# Reading a minibinder's interface with ribosome-binding factor A

The starting design is a helical, 64-residue minibinder that sits against helices and an adjoining loop of its target, bacterial ribosome-binding factor A.

Target: MPREFSRASRVSEVIQREVAVIIQKEMQDPRVADVTITYTKMSRDMSTARVHFIRPGDEQAIKDTLRVLKKAAGFIRHELAGRVDLRYIPNIRFFYDASVERGRHVTELIDQAMSRDPSRDESGE

Starting design: SREELFRRLDEIFKEMFGSVFYAPKFRREMERLGGNPTEENIRRVLTEYGVEEKDIEEFLELLQ

Computed backbone of the complex, before any changes:
């Protein structure tokens, strides 16, 4: 019984730990050097691990880190497969976790910059 | 030359994926395929490593 409700949580913990090691020790690139993974959630079907991270720096630094991690996700997944005892290795997706710095609203603003016109919210309204 | 080609591959790999350690694995895979990498072999290896099609196309453009 306890194992069934903790299955996704256990997998996400293993994924988070090993992805952090890969990023910190294997990817010797300044664009990912200061990444700290804050939490990881599995999709319901366990096919995808959504890895959330923070890093110091401005919006451009965050965008650069995201770009590198997203492009490298397949290689990170491949390295992960040799490190974890899982029958199926999930796809890895990276997201910036703005909640630690300025709350959840900052994450929405970053998403707006990537997919929406930010001018919709005029200052003073 | 083969050495110059692999140097270019390493540079593109670092720029796009930010990881020097993946370049040695990629190079080893290309050498296992028996010589100078062709576009077909590069695409096959990147696909096997889960690289998305748009990023494979970017990689190939930078290589040219």
């Amino acid at each position: 019984m306890p194992r069934e409700f903790s299955r996704a949580s256990r997998v996400s913990e293993v994924i988070q730990r090993e992805v952090a090691v890969i990023i910190q020790k294997e990817m010797q690139d300044p664009r990912v050097a200061d990444v700290t993974i804050t939490y990881t959630k599995m999709s319901r079907d366990m096919s995808t691990a959504r890895v959330h991270f923070i890093r110091p720096g401005d919006e451009q630094a965050i965008k650069d880190t995201l770009r590198v991690l997203k492009k490298a996700a397949g290689f990170i997944r491949h390295e992960l497969a040799g490190r974890v005892d899982l029958r199926y290795i999930p796809n890895i997706r990276f997201f910036y976790d703005a909640s630690v710095e300025r709350g959840r609203h900052v994450t929405e603003l970053i998403d707006q910059a990537m997919s929406r016109d930010p001018s919709r919210d005029e200052s003073g309204e | 030359s083969r050495e110059e080609l692999f140097r270019r591959l390493d540079e593109i790999f670092k720029e796009m994926f930010g990881s020097v350690f993946y370049a040695p694995k990629f190079r080893r895979e290309m050498e296992r395929l028996g010589g100078n990498p062709t576009e077909e072999n590069i695409r096959r290896v990147l696909t096997e490593y889960g690289v998305e099609e748009k990023d494979i196309e970017e990689f190939l453009e930078l290589l040219q």

The binder's Phe13, Phe17, Tyr22, Leu46, Tyr49 and Val51 gather around the target's Phe75. Nearby, salt bridges reach the target's Arg31, Lys71 and Glu79.

All structures and effects described here are computed, not measured. Each trial mutates the best design so far, called the parent, and is compared with it.

## The Phe75 surface and its neighbouring loop

Trial 1. Binder Tyr22 rests against target Phe75 and hydrogen-bonds to its backbone. True or false: Y22W strengthens binding.

Prediction: True, by a large margin, and Y22W is carried forward. Trp22 contacts target Met27, Ala72, Phe75, Ile76 and Glu79 and hydrogen-bonds to Glu26. Its larger ring probably fills a mostly hydrophobic hollow that tyrosine cannot span.

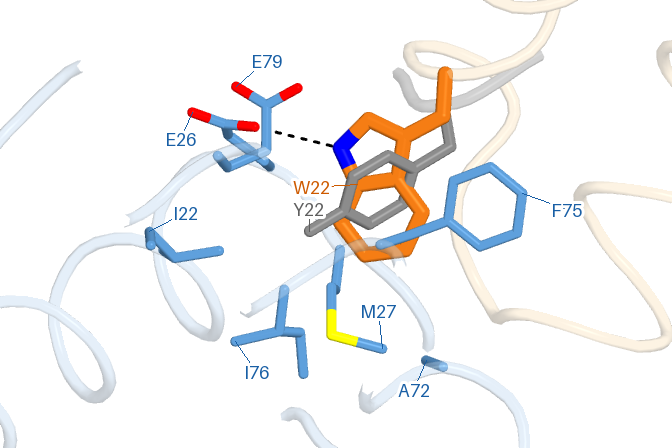
Y22W near target Met27, Phe75 and Ile76, with the old side chain gray, the new one orange and target residues blue. Only one of the repeated predictions is pictured each time, with dashes for its possible hydrogen bonds; the discussion ignores those that don't recur across predictions.

Trial 2. Binder Lys14 and Glu15 hydrogen-bond through their backbones to target Arg31, and Glu15 also forms a salt bridge with it. What's the verdict on K14Y/E15I?

Prediction: Unfavourable, with much weaker binding expected. Tyr14 lies against target Gln28 and Asp29, while Ile15 keeps only the backbone bond. The missing salt bridge may be responsible, but neither mutation is tested alone.

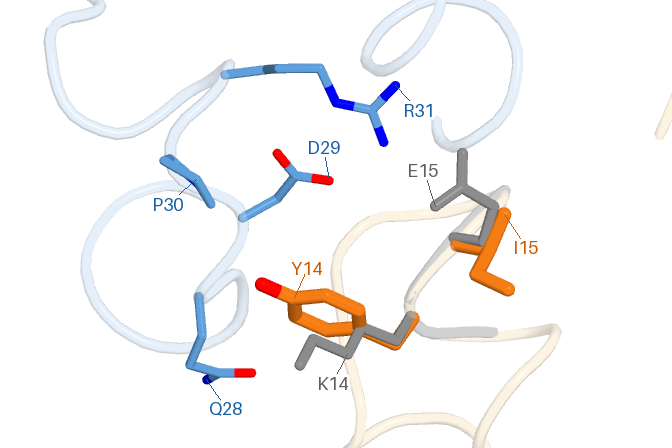
K14Y/E15I beside target Gln28, Asp29 and Arg31.

Trial 3. Binder Phe13 and Tyr49 both touch target Phe75, and Tyr49 also meets His78. Is F13V/Y49N worse at binding than the parent?

Prediction: Yes, far worse in the model. Val13 makes no lasting contact, although Asn49 still touches target Phe75 and forms a backbone hydrogen bond with it. Removing both rings probably leaves Phe75 poorly enclosed.

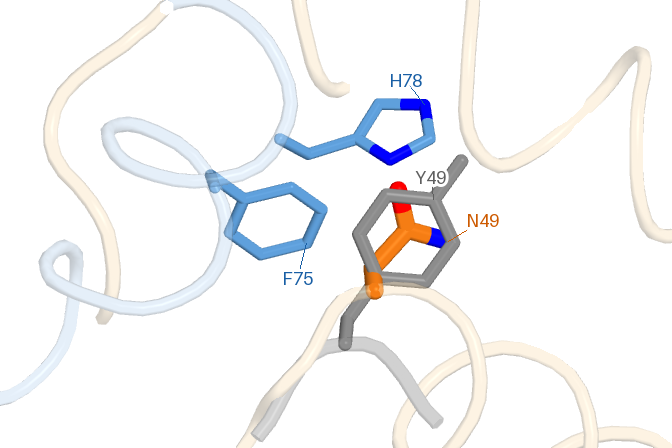
Y49N beside target Phe75 and His78.

Trial 4. Binder Met16 grazes target Val68 and Lys71, while Trp22 spans the hollow between target Met27 and Phe75. Does M16F/W22F compromise recognition?

Prediction: Yes, severely. Phe16 leans on target Lys71, and Phe22 retains target Met27, Phe75 and Ile76 but loses Glu26, Ala72 and Glu79. A smaller ring with no hydrogen-bond donor plausibly fits less well, though M16F may contribute.

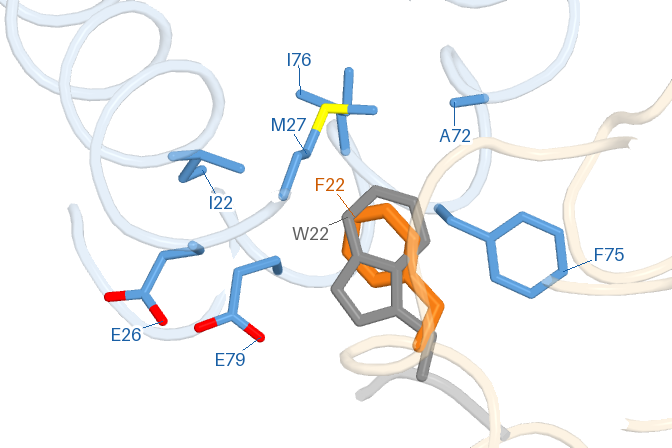
W22F among target Glu26, Met27, Phe75 and Ile76.

Trial 5. In the binder's second helix, Phe21 touches target Glu26 and Gln28, while Pro24 has no stable contact. What's the effect of F21K/P24E on binding?

Prediction: Positive. Both mutations join the parent. Lys21 lies along target Glu26 and hydrogen-bonds to the backbone of target Lys25, while Glu24 stays unengaged. Binder Trp22 now hydrogen-bonds to target Glu79. Lysine may suit this polar edge, and replacing proline may steady the helix; the effects cannot be separated.

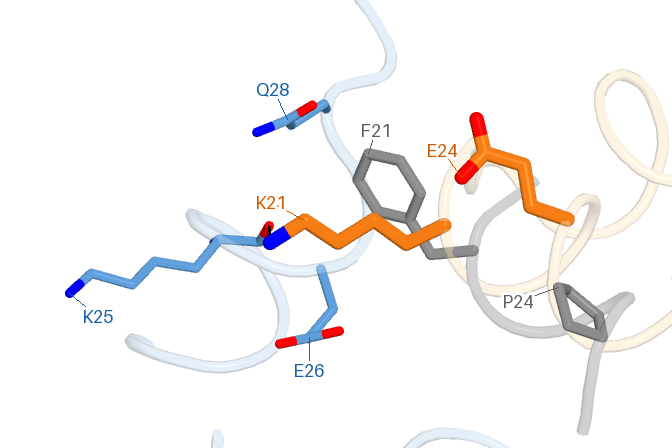
F21K/P24E with target Lys25, Glu26 and Gln28.

Trial 6. Tyr49, in the binder's third helix, sits against target Phe75 and His78. True or false: Y49Q strengthens binding.

Prediction: False; modelled binding gets much weaker. The variant cannot be placed reliably, so its contacts are unknown. Glutamine probably cannot replace the ring's broad, flat surface.

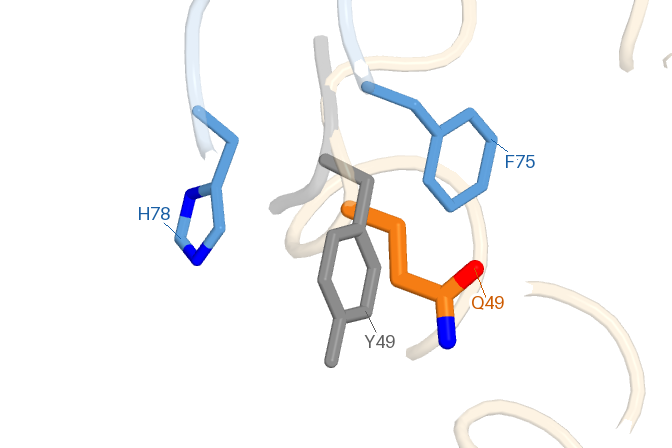
Y49Q laid onto the parent's pose beside target Phe75 and His78.

Trial 7. Binder Met16 brushes target Val68 and Lys71, and Trp22 nestles among target residues including Met27, Phe75 and Glu79. What's the verdict on M16W/W22L?

Prediction: Unfavourable, with far weaker computed binding. No dependable arrangement emerges. Leucine may underfill the hollow, or the new tryptophan may crowd its neighbours.

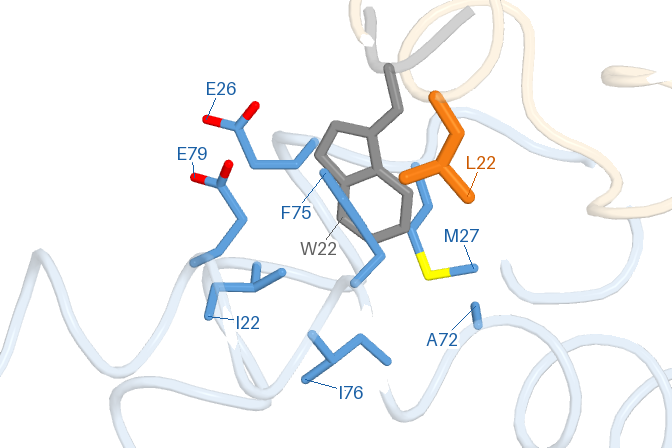
W22L among target Ile22, Met27, Phe75 and Glu79.

Trial 8. Binder Lys14 bonds through its backbone to target Arg31, while Pro37, in a binder loop, makes no consistent contact. Is K14Q/P37Y worse at binding than the parent?

Prediction: No, it is predicted to be better and becomes the parent. Gln14 keeps that bond and adds hydrogen bonds to target Asp29 and the Gln28 backbone. These may explain the gain, though Tyr37, which finds no steady partner, could act indirectly.

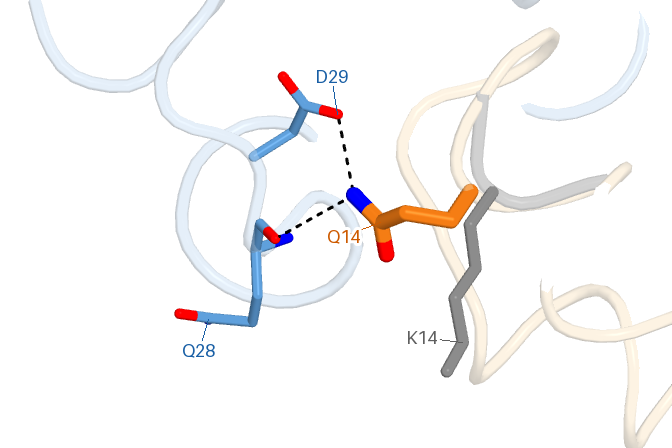
K14Q beside target Gln28 and Asp29.

## The Glu26 edge and the aromatic centre

Trial 9. Binder Phe13 touches target Phe75, and Ser19 hydrogen-bonds to the backbone of target Glu26. Does F13D/S19F compromise recognition?

Prediction: Yes, badly, and the binder's position becomes uncertain. Aspartate would put a charge in a hydrophobic cluster, and phenylalanine lacks serine's hydroxyl; either could be costly.

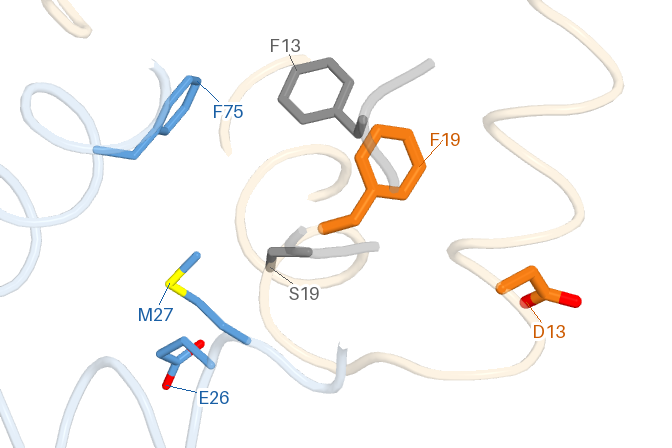
F13D/S19F laid onto the parent's pose near target Glu26, Met27 and Phe75.

Trial 10. Binder Lys21 contacts target Glu26 and the backbone of target Lys25. What's the effect of K21N on binding?

Prediction: Negative, and strongly so. The modelled pose changes, leaving Asn21 just within reach of target Ala113 and Met114. Asparagine may be too short to reproduce lysine's contacts.

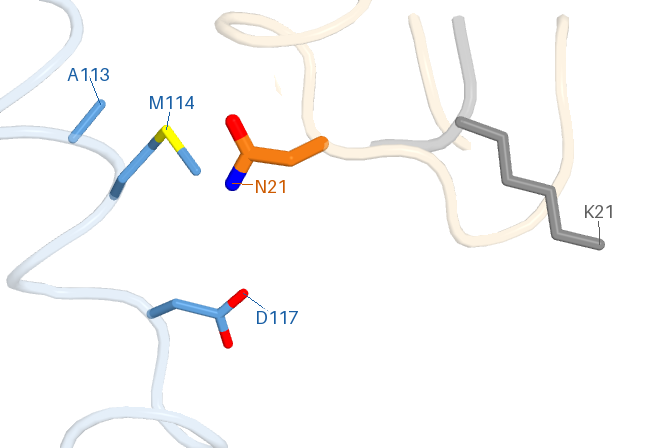
K21N near target Ala113, Met114 and Asp117, with the parent laid onto the new pose.

Trial 11. Binder Trp22 fills the hollow and hydrogen-bonds to target Glu79, which also forms a salt bridge with binder Lys25. True or false: W22Y/K25R strengthens binding.

Prediction: False; expected binding is far weaker. Tyr22 keeps only target Phe75 and Glu79, and Arg25 loses the salt bridge. This fits tyrosine's poorer showing in trial 1, although arginine may share the blame.

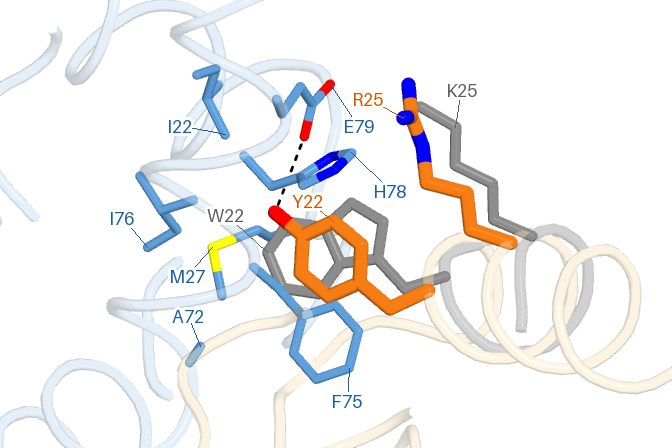
W22Y/K25R near target Phe75, His78 and Glu79.

Trial 12. Binder Tyr49 still rests on target Phe75 and His78. What's the verdict on Y49A?

Prediction: Unfavourable, with a large drop in modelled binding and no trustworthy placement. Together with Y49Q, this suggests that the ring supplies important packing.

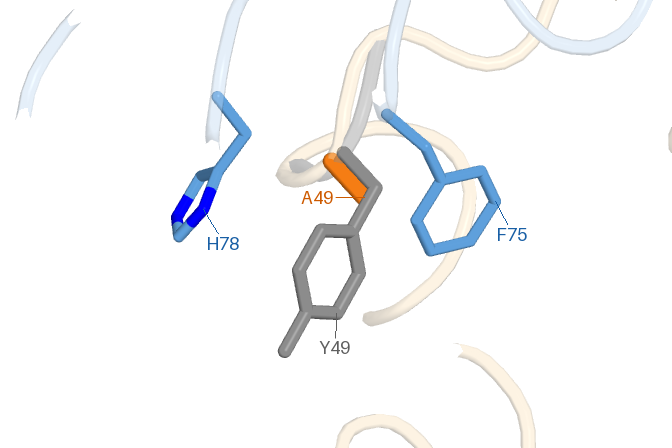
Y49A laid onto the parent's pose beside target Phe75 and His78.

## From the rim to the Lys71 helix

Trial 13. Lys54, in the binder's fourth helix, has no regular partner on the target. Is K54E worse at binding than the parent?

Prediction: No, it is computed to be about equivalent, and the parent stays. Target Lys71 gains contact with binder Met16 and a salt bridge with binder Asp55. Glu54 itself remains unengaged, which probably explains why reversing the charge is tolerated.

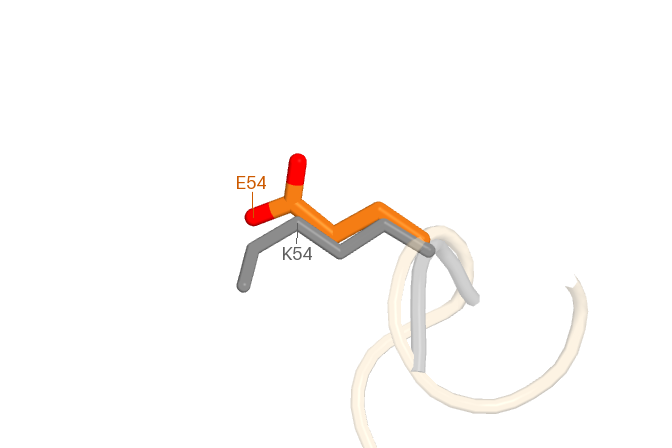
K54E, with no target residue close enough to draw.

Trial 14. Binder Gln14 hydrogen-bonds to target Gln28, Asp29 and Arg31, while Tyr49 meets target Phe75 and His78. Does Q14L/Y49F compromise recognition?

Prediction: No, recognition is essentially unaffected, and the parent is retained. Phe49 keeps both contacts and adds a backbone hydrogen bond to target Phe75, suggesting that the hydroxyl is dispensable. Leu14 keeps only the backbone bond to target Arg31, so glutamine's extra bonds may matter little, or their loss may be offset.

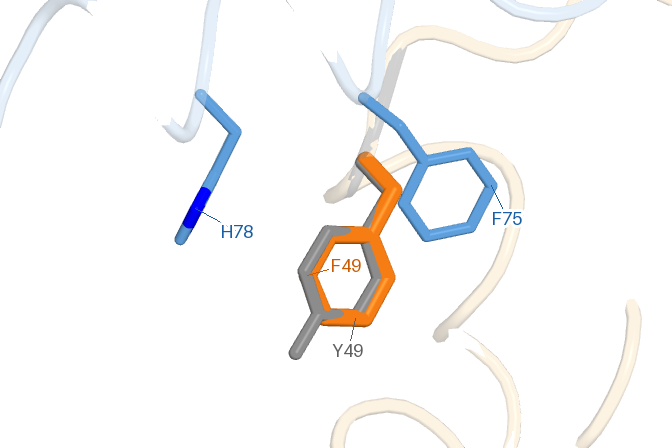
Y49F beside target Phe75 and His78.

Trial 15. Gly18, in a binder loop, skims target Glu26 through Asp29, along with Arg31 and Val68. What's the effect of G18Y on binding?

Prediction: Negative, by a wide margin. Tyr18 reaches target Met27, Asp29, Val68 and Lys71, but binder Gln14 and Glu15 lose their hold on target Arg31. The bulky ring probably wedges apart a close fit.

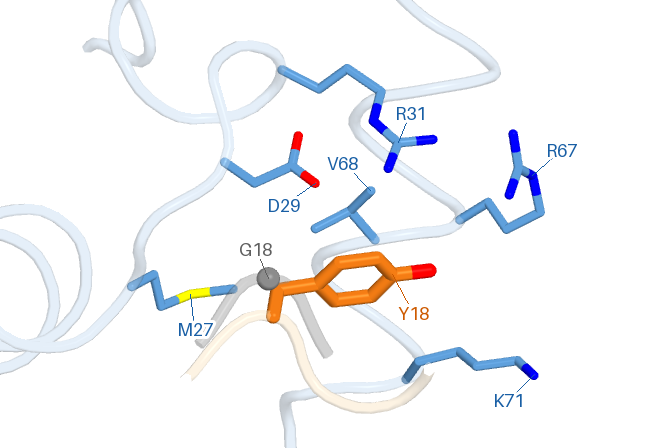
G18Y among target Met27, Asp29, Arg31, Val68 and Lys71.

Trial 16. Binder Phe13 and Phe17 both contact target Phe75, and Phe17 also touches target Lys71. True or false: F13W/F17K strengthens binding.

Prediction: False; computed binding is much weaker, and the complex has no reliable geometry. Lys17 would bring positive charge near target Lys71 and into the aromatic cluster, while Trp13 may be too large.

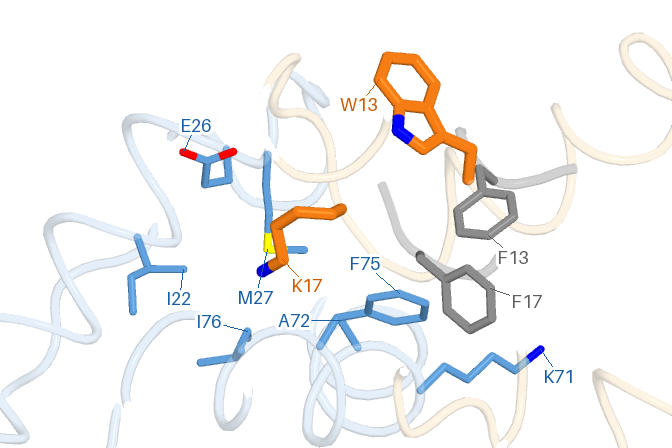
F13W/F17K laid onto the parent's pose near target Lys71, Ala72 and Phe75.

## The whole interface

The best design is the trial 8 variant, carrying K14Q/F21K/Y22W/P24E/P37Y. It is predicted to bind far better than the start, with a confidently modelled interface.

Final design: SREELFRRLDEIFQEMFGSVKWAEKFRREMERLGGNYTEENIRRVLTEYGVEEKDIEEFLELLQ

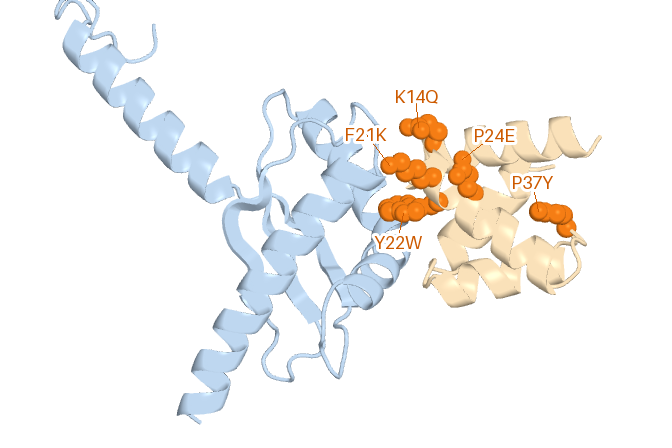
The final complex, with the target pale blue, the binder pale orange and side chains that differ from the start as orange spheres.

The predictions favour an aromatic enclosure for target Phe75. The clearest preferences are tryptophan at binder position 22, reaching across to target Met27 and Ile76, and a tyrosine or phenylalanine ring at 49. Binder Phe13 and Phe17 also appear worth keeping, although they are changed only in paired mutations.

Around this centre, the favoured binder has polar contacts: Glu15 with target Arg31, Lys21 along target Glu26, Lys25 with target Glu79, and Glu58 with target Lys71. Binder positions 14 and 54 look more permissive. The predictions argue against shrinking residue 22, removing the ring at 49, shortening Lys21 to asparagine or putting a bulky residue at Gly18, and, less directly, against introducing charge into the aromatic cluster.